Q: The starting design is a 72-residue minibinder against a SpoVG family protein from Oscillibacter.

Target: MNVMHEQINHLKFGTGTITAQDSSTVTVKFSKEYGSKKFLYPSAFKSYLALCDPSINERMSNELQLIQTLAETERIKRLAEEEKQHTLLEQKAASKKKAPVKKRLLKKSSTEKEETAAK

Starting binder: SSAIEALLKEIEKAIESGELDFDKLKDELKRRILKSKELRYEFMREVYRNPNFDASAIRFIERLMEEALKEQ

A model of the two together, with the target as the first chain:
Amino acid sequence: MNVMHEQINHLKFGTGTITAQDSSTVTVKFSKEYGSKKFLYPSAFKSYLALCDPSINERMSNELQLIQTLAETERIKRLAEEEKQHTLLEQKAASKKKAPVKKRLLKKSSTEKEETAAK
Amino acid sequence: SSAIEALLKEIEKAIESGELDFDKLKDELKRRILKSKELRYEFMREVYRNPNFDASAIRFIERLMEEALKEQ
Repeated sequence: MNVMHEQINHLKFGTGTITAQDSSTVTVKFSKEYGSKKFLYPSAFKSYLALCDPSINERMSNELQLIQTLAETERIKRLAEEEKQHTLLEQKAASKKKAPVKKRLLKKSSTEKEETAAK
Repeated sequence: SSAIEALLKEIEKAIESGELDFDKLKDELKRRILKSKELRYEFMREVYRNPNFDASAIRFIERLMEEALKEQ
């Protein structure tokens, strides 16, 4: 969604104009006191920035809602992947310590492999 | 770890203040986190767990990590 040259309101910095946009950031020029500041796009429009034009602001709100739904699914997937990697590192570290723990880890690894595949 | 918490707090502050500096944050990530594979893993885990980081923040941090790793 292109928001170049749109006016925005910021709770702290007041009214500003979008002077640059890329896929992940927008740059906003405020008054002389605050100057230019760079915010995350589109997430800044969720909390920090409000588009002055009501129709464009409504379109942004719809985009953010859709993006948030997709992002939540992606976050859950990423967390599952990181937990899997962390478990493997812990098992690897435990197997380096002493022989008595080794037998338990072998059984645990087989079970985890099957659970991961089912999902 | 306290290194992970400190850097995440710094990133949150930069996001809120509108003072995002990609190169500065990338260099901080390299110095504080990328010295250990375990810290790297834990850092990203904490990013994904942080309710204050939405999709845009996560993408920004993933770009920081990707670029920092290219320079290792």

How does it sit?

A: Binder helix 1 and the following loop lie against the target's K37 to L40 and Y48. Helix 3 runs along a long target helix, around R75 to H86, while helix 4 reaches target S24, L40, S43 and R78. All structures and outcomes here are computed, and none has been confirmed by experiment.

Q: What does S17D/D54P do? In the binder, S17 in helix 1 grazes target F13, K37 and F39, and loop residue D54 grazes target S43, K46 and R75.

A: The modelled interface improves, and this design becomes the baseline. D17 forms a salt bridge with target K12 and packs on its neighbour F13, while P54 rests on target S43. The charge pair may help, or proline may stiffen the loop before helix 4; their contributions cannot be separated.

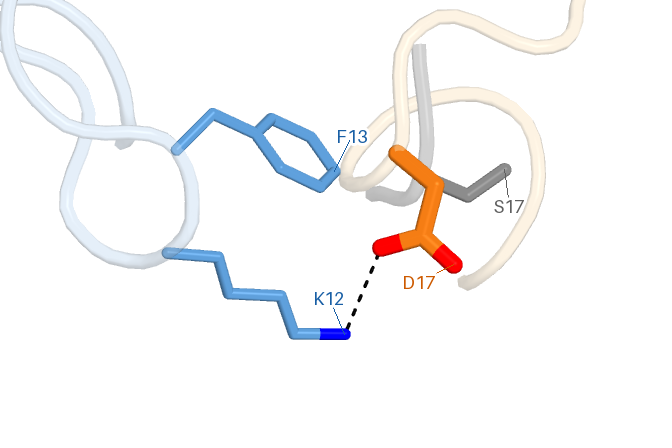
S17D beside target K12 and F13, with the old side chain gray, the new one orange and target residues blue. Each close-up shows one of several predicted models, with close polar atoms joined by dashes; the text goes by what most predictions agree on, which may be fewer bonds.

Q: And E19R/R49Y? Binder loop residue E19 pairs with target K37, and R49 in helix 3 packs on target L79.

A: The predicted effect is strongly negative. Y49 still lies on that leucine, but R19 loses the salt bridge and only brushes target K38. A positive charge beside target lysines is a plausible cause, though the tyrosine may contribute.

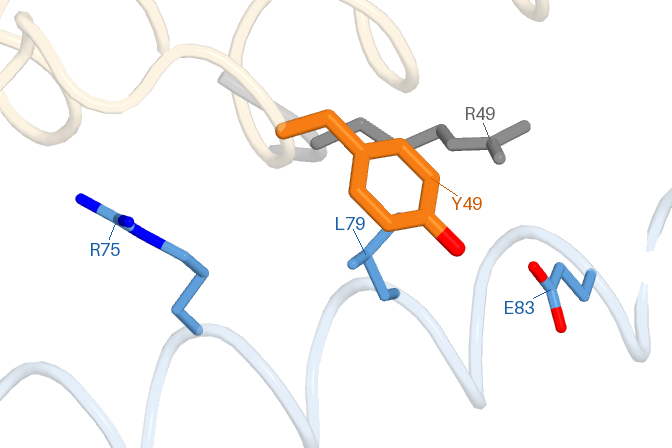
R49Y with target R75, L79 and E83.

Q: What about E16A/M65R? Binder E16 packs on target Y48 and has a backbone hydrogen bond to target H10; M65 in helix 4 has no steady contact.

A: This pair is predicted to be beneficial and joins the baseline. R65 makes a salt bridge with target E82, while A16 only skims target Y48. The pose shifts, breaking D17's salt bridge but bringing binder F22 onto target T25, K38 and F39. Either the new charge pair or the reseating could explain the gain.

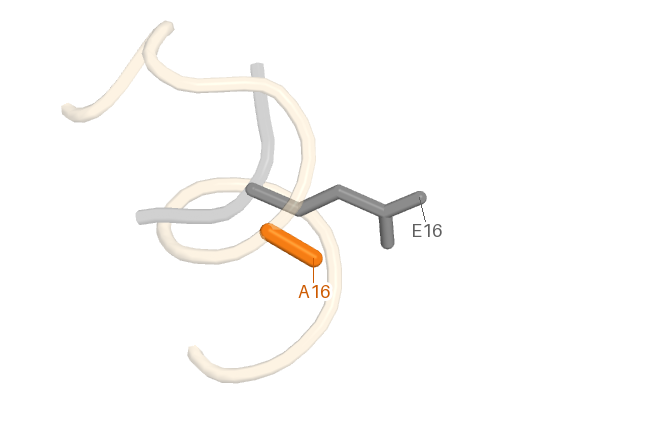
E16A, with the old binder laid onto the new pose and no target residue near enough to draw.

Q: How does F22H/I58M fare? Binder F22 in helix 2 covers target T25, K38, F39 and L40, and I58 in helix 4 leans on target R75.

A: The modelled interface deteriorates sharply, leaving no reliable pose to inspect. Histidine is more polar than phenylalanine and may suit that strand surface poorly, but the flexible methionine could also matter.

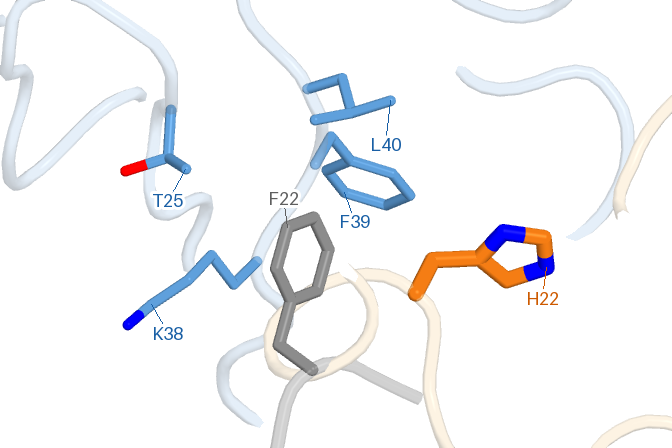
F22H laid onto the earlier pose, with target T25, K38, F39 and L40.

Q: What happens with S56H/R59A in binder helix 4? S56 touches target L40 and hydrogen bonds to the backbone of target Y41 and S43; R59 grazes target S23 and S24.

A: It is expected to hurt badly, and the binder cannot be placed with confidence. Serine fits close against the target backbone, where a histidine ring may lack room. The lost arginine remains another possible cause.

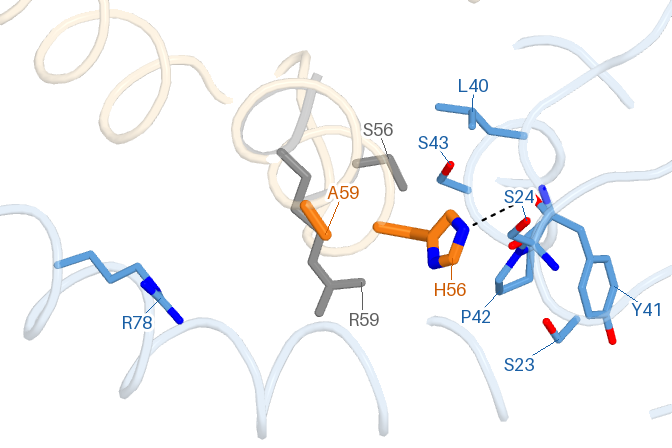
S56H/R59A with target S23, S24, L40 to S43 and R78.

Q: And F22D/R63K? Binder F22 lies on the target strands, and R63 in helix 4 pairs with target D22.

A: These substitutions are predicted to be very harmful. The pose moves, and neither new side chain holds a steady contact. Aspartate cannot supply an aromatic face, and lysine may not reproduce arginine's forked hydrogen bonding.

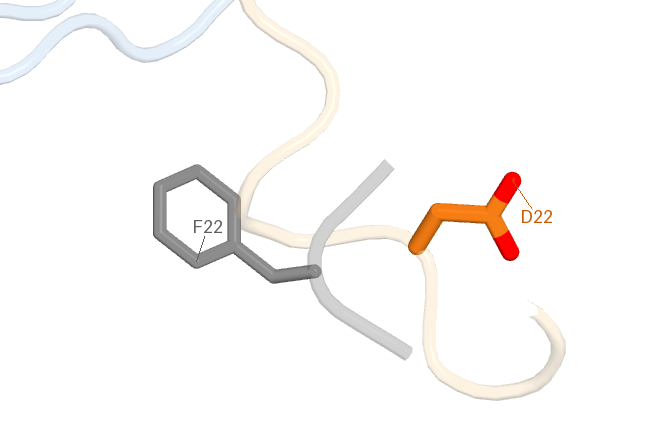
F22D, with the old binder laid onto the new pose and no target residue within drawing range.

Q: What does K37R/A55L do? Binder K37 in helix 3 packs on target L89, and A55 in helix 4 just reaches target I67.

A: The predicted effect is positive, so both enter the baseline. R37 keeps the same partner, while L55 packs on target A71 and E74, probably filling space alanine left open. Binder Y41 also gains a hydrogen bond to target E83, and A57 settles on target L40. Neither substitution is tested alone.

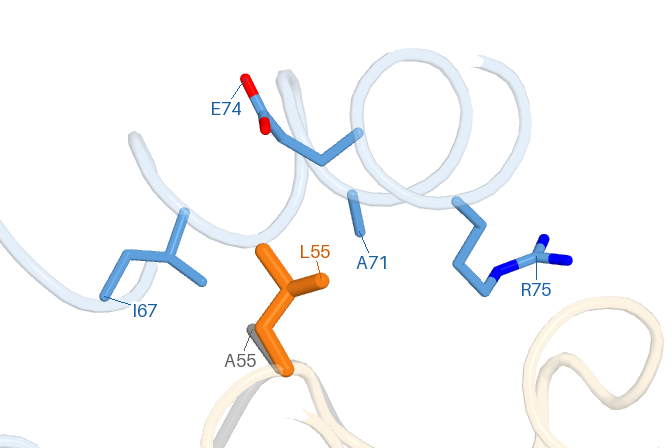
A55L with target I67, A71, E74 and R75.

Q: How about S56Q/F60Y? Binder S56 now packs on target Y41 and hydrogen bonds to target S43, and F60 in the same helix touches target T25.

A: The design is predicted to be deleterious. Q56 reaches target L40 and the backbone of target Y41, but the pose shifts, Y60 has no steady partner, and binder F22 loses much of its packing. As with histidine, a larger residue at 56 may disturb the fit.

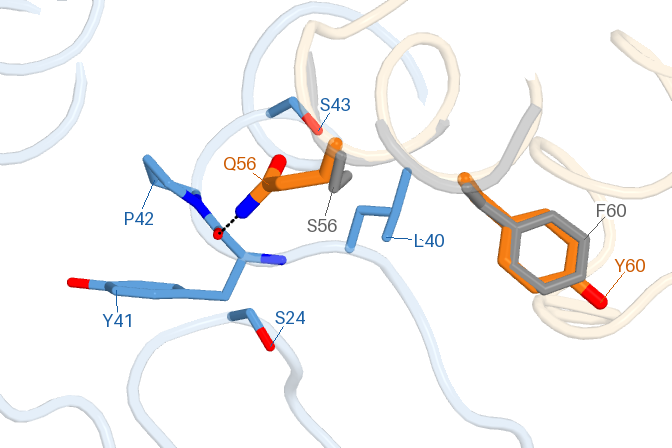
S56Q/F60Y with target S24 and L40 to S43, the old binder laid onto the new pose.

Q: What of Y48W/A57G? Binder Y48 in helix 3 packs on target R78, L79 and E82, with a backbone hydrogen bond to target R75. A57 sits on target L40.

A: The modelled interface deteriorates greatly. In a shifted pose, W48 keeps the hydrogen bond but packs on target E74, R75, R78 and L79, leaving E82. G57 hardly meets the target. The larger ring may displace the binder, and glycine may loosen helix 4.

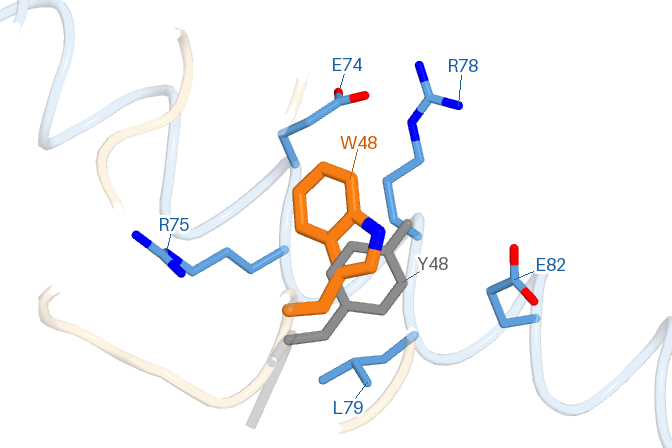
Y48W with target E74, R75, R78, L79 and E82.

Q: And Y41A/E62K? Binder Y41 in helix 3 lies across target E82, E83 and H86, hydrogen bonding to E83. E62 in helix 4 pairs with target R78.

A: The pair is expected to hurt severely. The binder shifts, A41 makes no lasting contact, and K62 puts a positive charge beside the target arginine. Lost packing and repulsion are both likely contributors.

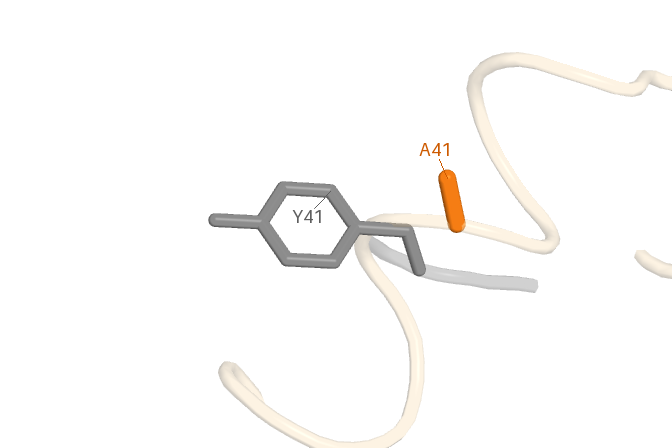
Y41A, with the old binder laid onto the new pose and no target residue close enough to show.

Q: What about Y41H/A57L, changing that same binder tyrosine and the alanine on target L40?

A: This is predicted to be highly deleterious, and no trustworthy pose emerges. Histidine may be too short to replace tyrosine's contacts, and leucine may crowd position 57. Both positions fare poorly in each design that changes them, though always alongside another substitution.

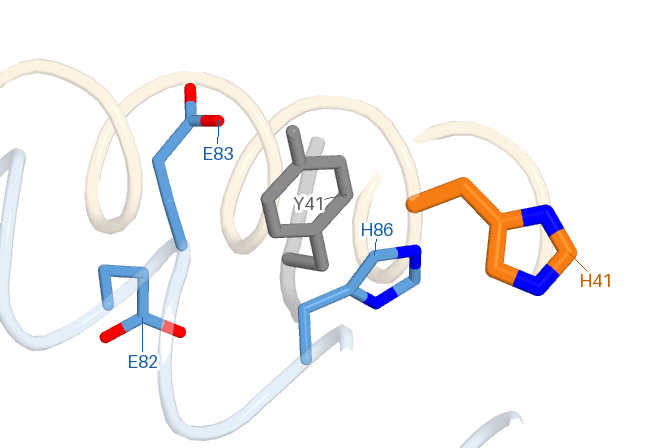
Y41H laid onto the earlier pose, with target E82, E83 and H86.

Q: How does R37L/F60Y do? Binder R37 rests on target L89, and F60 on target T25.

A: It is predicted to be neutral, so the baseline stands. L37 only brushes target H86 and L89, while Y60 packs on target T25 and L40. Binder F22 loses much of its packing, but E19's salt bridge to target K37 returns, perhaps compensating. Tyrosine seems tolerable at 60, which points toward glutamine as the problem in S56Q/F60Y.

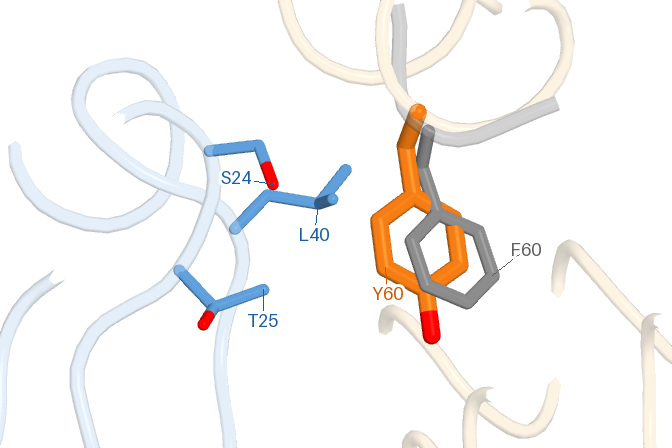
F60Y with target S24, T25 and L40.

Q: And R59Q/E62Q? Binder R59 skims target S23, S24 and R78, and E62 has its salt bridge to that arginine.

A: The predicted effect is negative. Q59 barely reaches target R78, while Q62 packs on it and keeps a hydrogen bond. A neutral amide probably replaces the charge pair only in part, although losing R59 could also cost something.

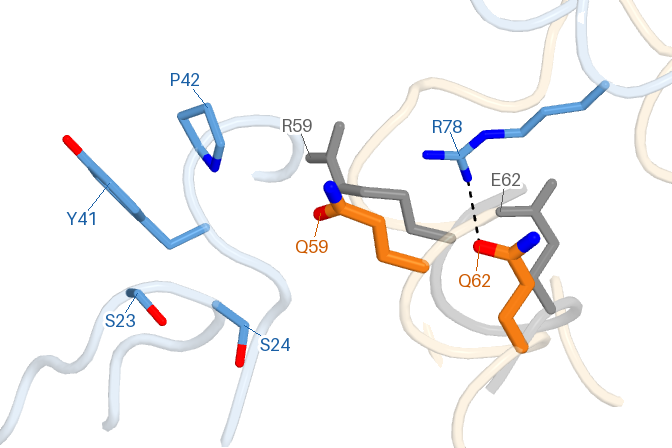
R59Q/E62Q with target S23, S24, Y41, P42 and R78.

Q: What does F22D/R31K do in binder helix 2? F22 covers the target strands, while R31 has no steady contact.

A: The modelled interface deteriorates drastically. Neither new residue engages the target, and the shifted pose also takes binder A57 off target L40 and F60 off target T25. Since the accompanying substitution is conservative and makes no contact, aspartate is the likely cause, consistent with F22D/R63K.

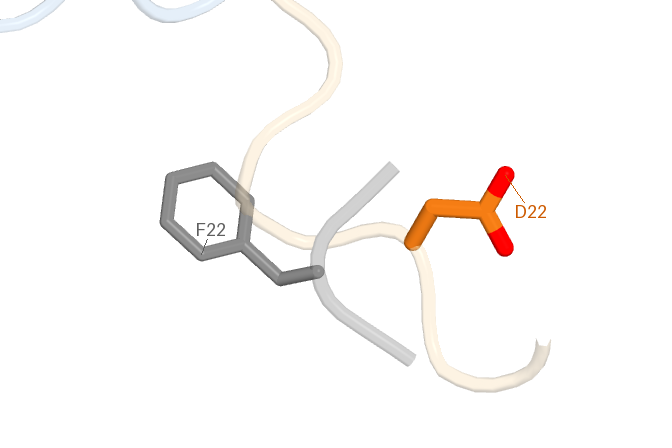
F22D, with the old binder laid onto the new pose and no target residue near enough to appear.

Q: How about I15V/M44P? Binder I15 in helix 1 packs on target L40, and M44 in helix 3 on target E82.

A: The design is predicted to be very harmful, with no dependable placement of the binder. Proline lacks the backbone hydrogen a helix needs and probably distorts helix 3. Valine's shorter reach may add to the loss.

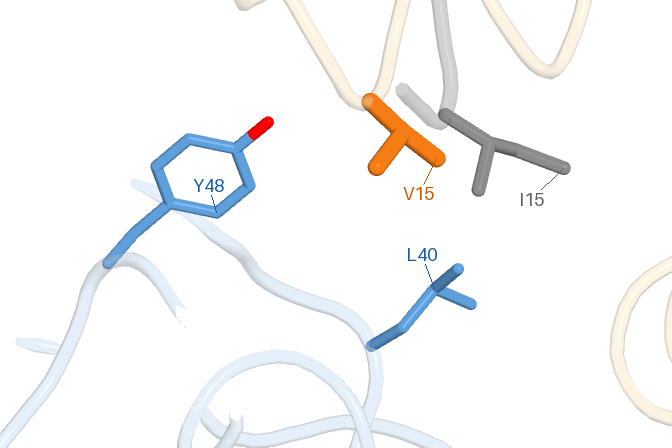
I15V laid onto the earlier pose, with target L40 and Y48.

Q: And R59E/E62K? Binder R59 lightly touches target R78 and two serines, while E62 pairs with that arginine.

A: The predicted effect is strongly negative. E59 takes over the salt bridge, but K62 sits near the same positive charge, and binder F22 loses much of its packing. Moving the acid apparently does not offset a lysine at 62.

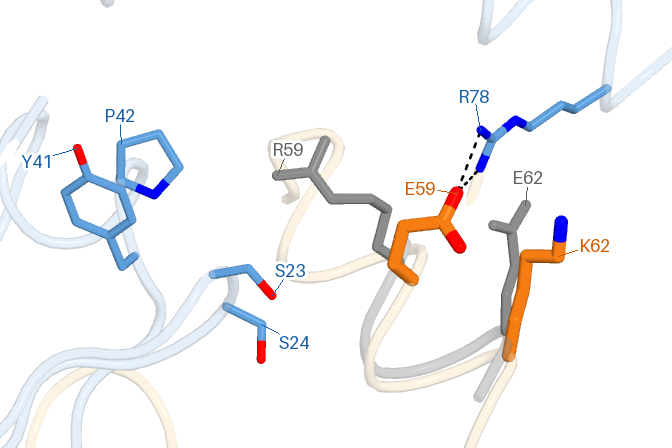
R59E/E62K with target S23, S24, Y41, P42 and R78.

Q: Which design is best overall?

A: The baseline carrying E16A/S17D/K37R/D54P/A55L/M65R. Its modelled interface is confident and greatly improved over the start.

Final binder: SSAIEALLKEIEKAIADGELDFDKLKDELKRRILKSRELRYEFMREVYRNPNFPLSAIRFIERLREEALKEQ

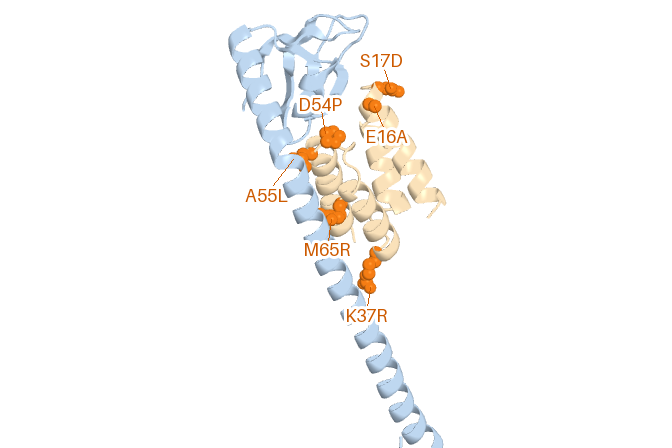
The final complex, with the target pale blue, the binder pale orange and the changed side chains as orange spheres.

Q: What does this target want from a binder?

A: The predictions favor nonpolar packing on the target's strands: binder I15, L20, F22 and A57 all meet target L40. Along the long target helix, they favor tyrosines at binder 41 and 48, with M44 between them and leucine at 55. Charges should complement the target, with binder E62 facing R78, R65 facing E82 and R63 facing D22. Small residues appear to suit binder 56 and 57, while 37 and 60 seem more tolerant.

They disfavor polar or acidic residues at binder 22, positive charge at 19 or 62, bulk at 56, glycine or leucine at 57, shorter side chains at 41, tryptophan at 48 and proline within helix 3. Because substitutions come in pairs, each preference is an inference, best supported where different designs agree, as at 22 and 62.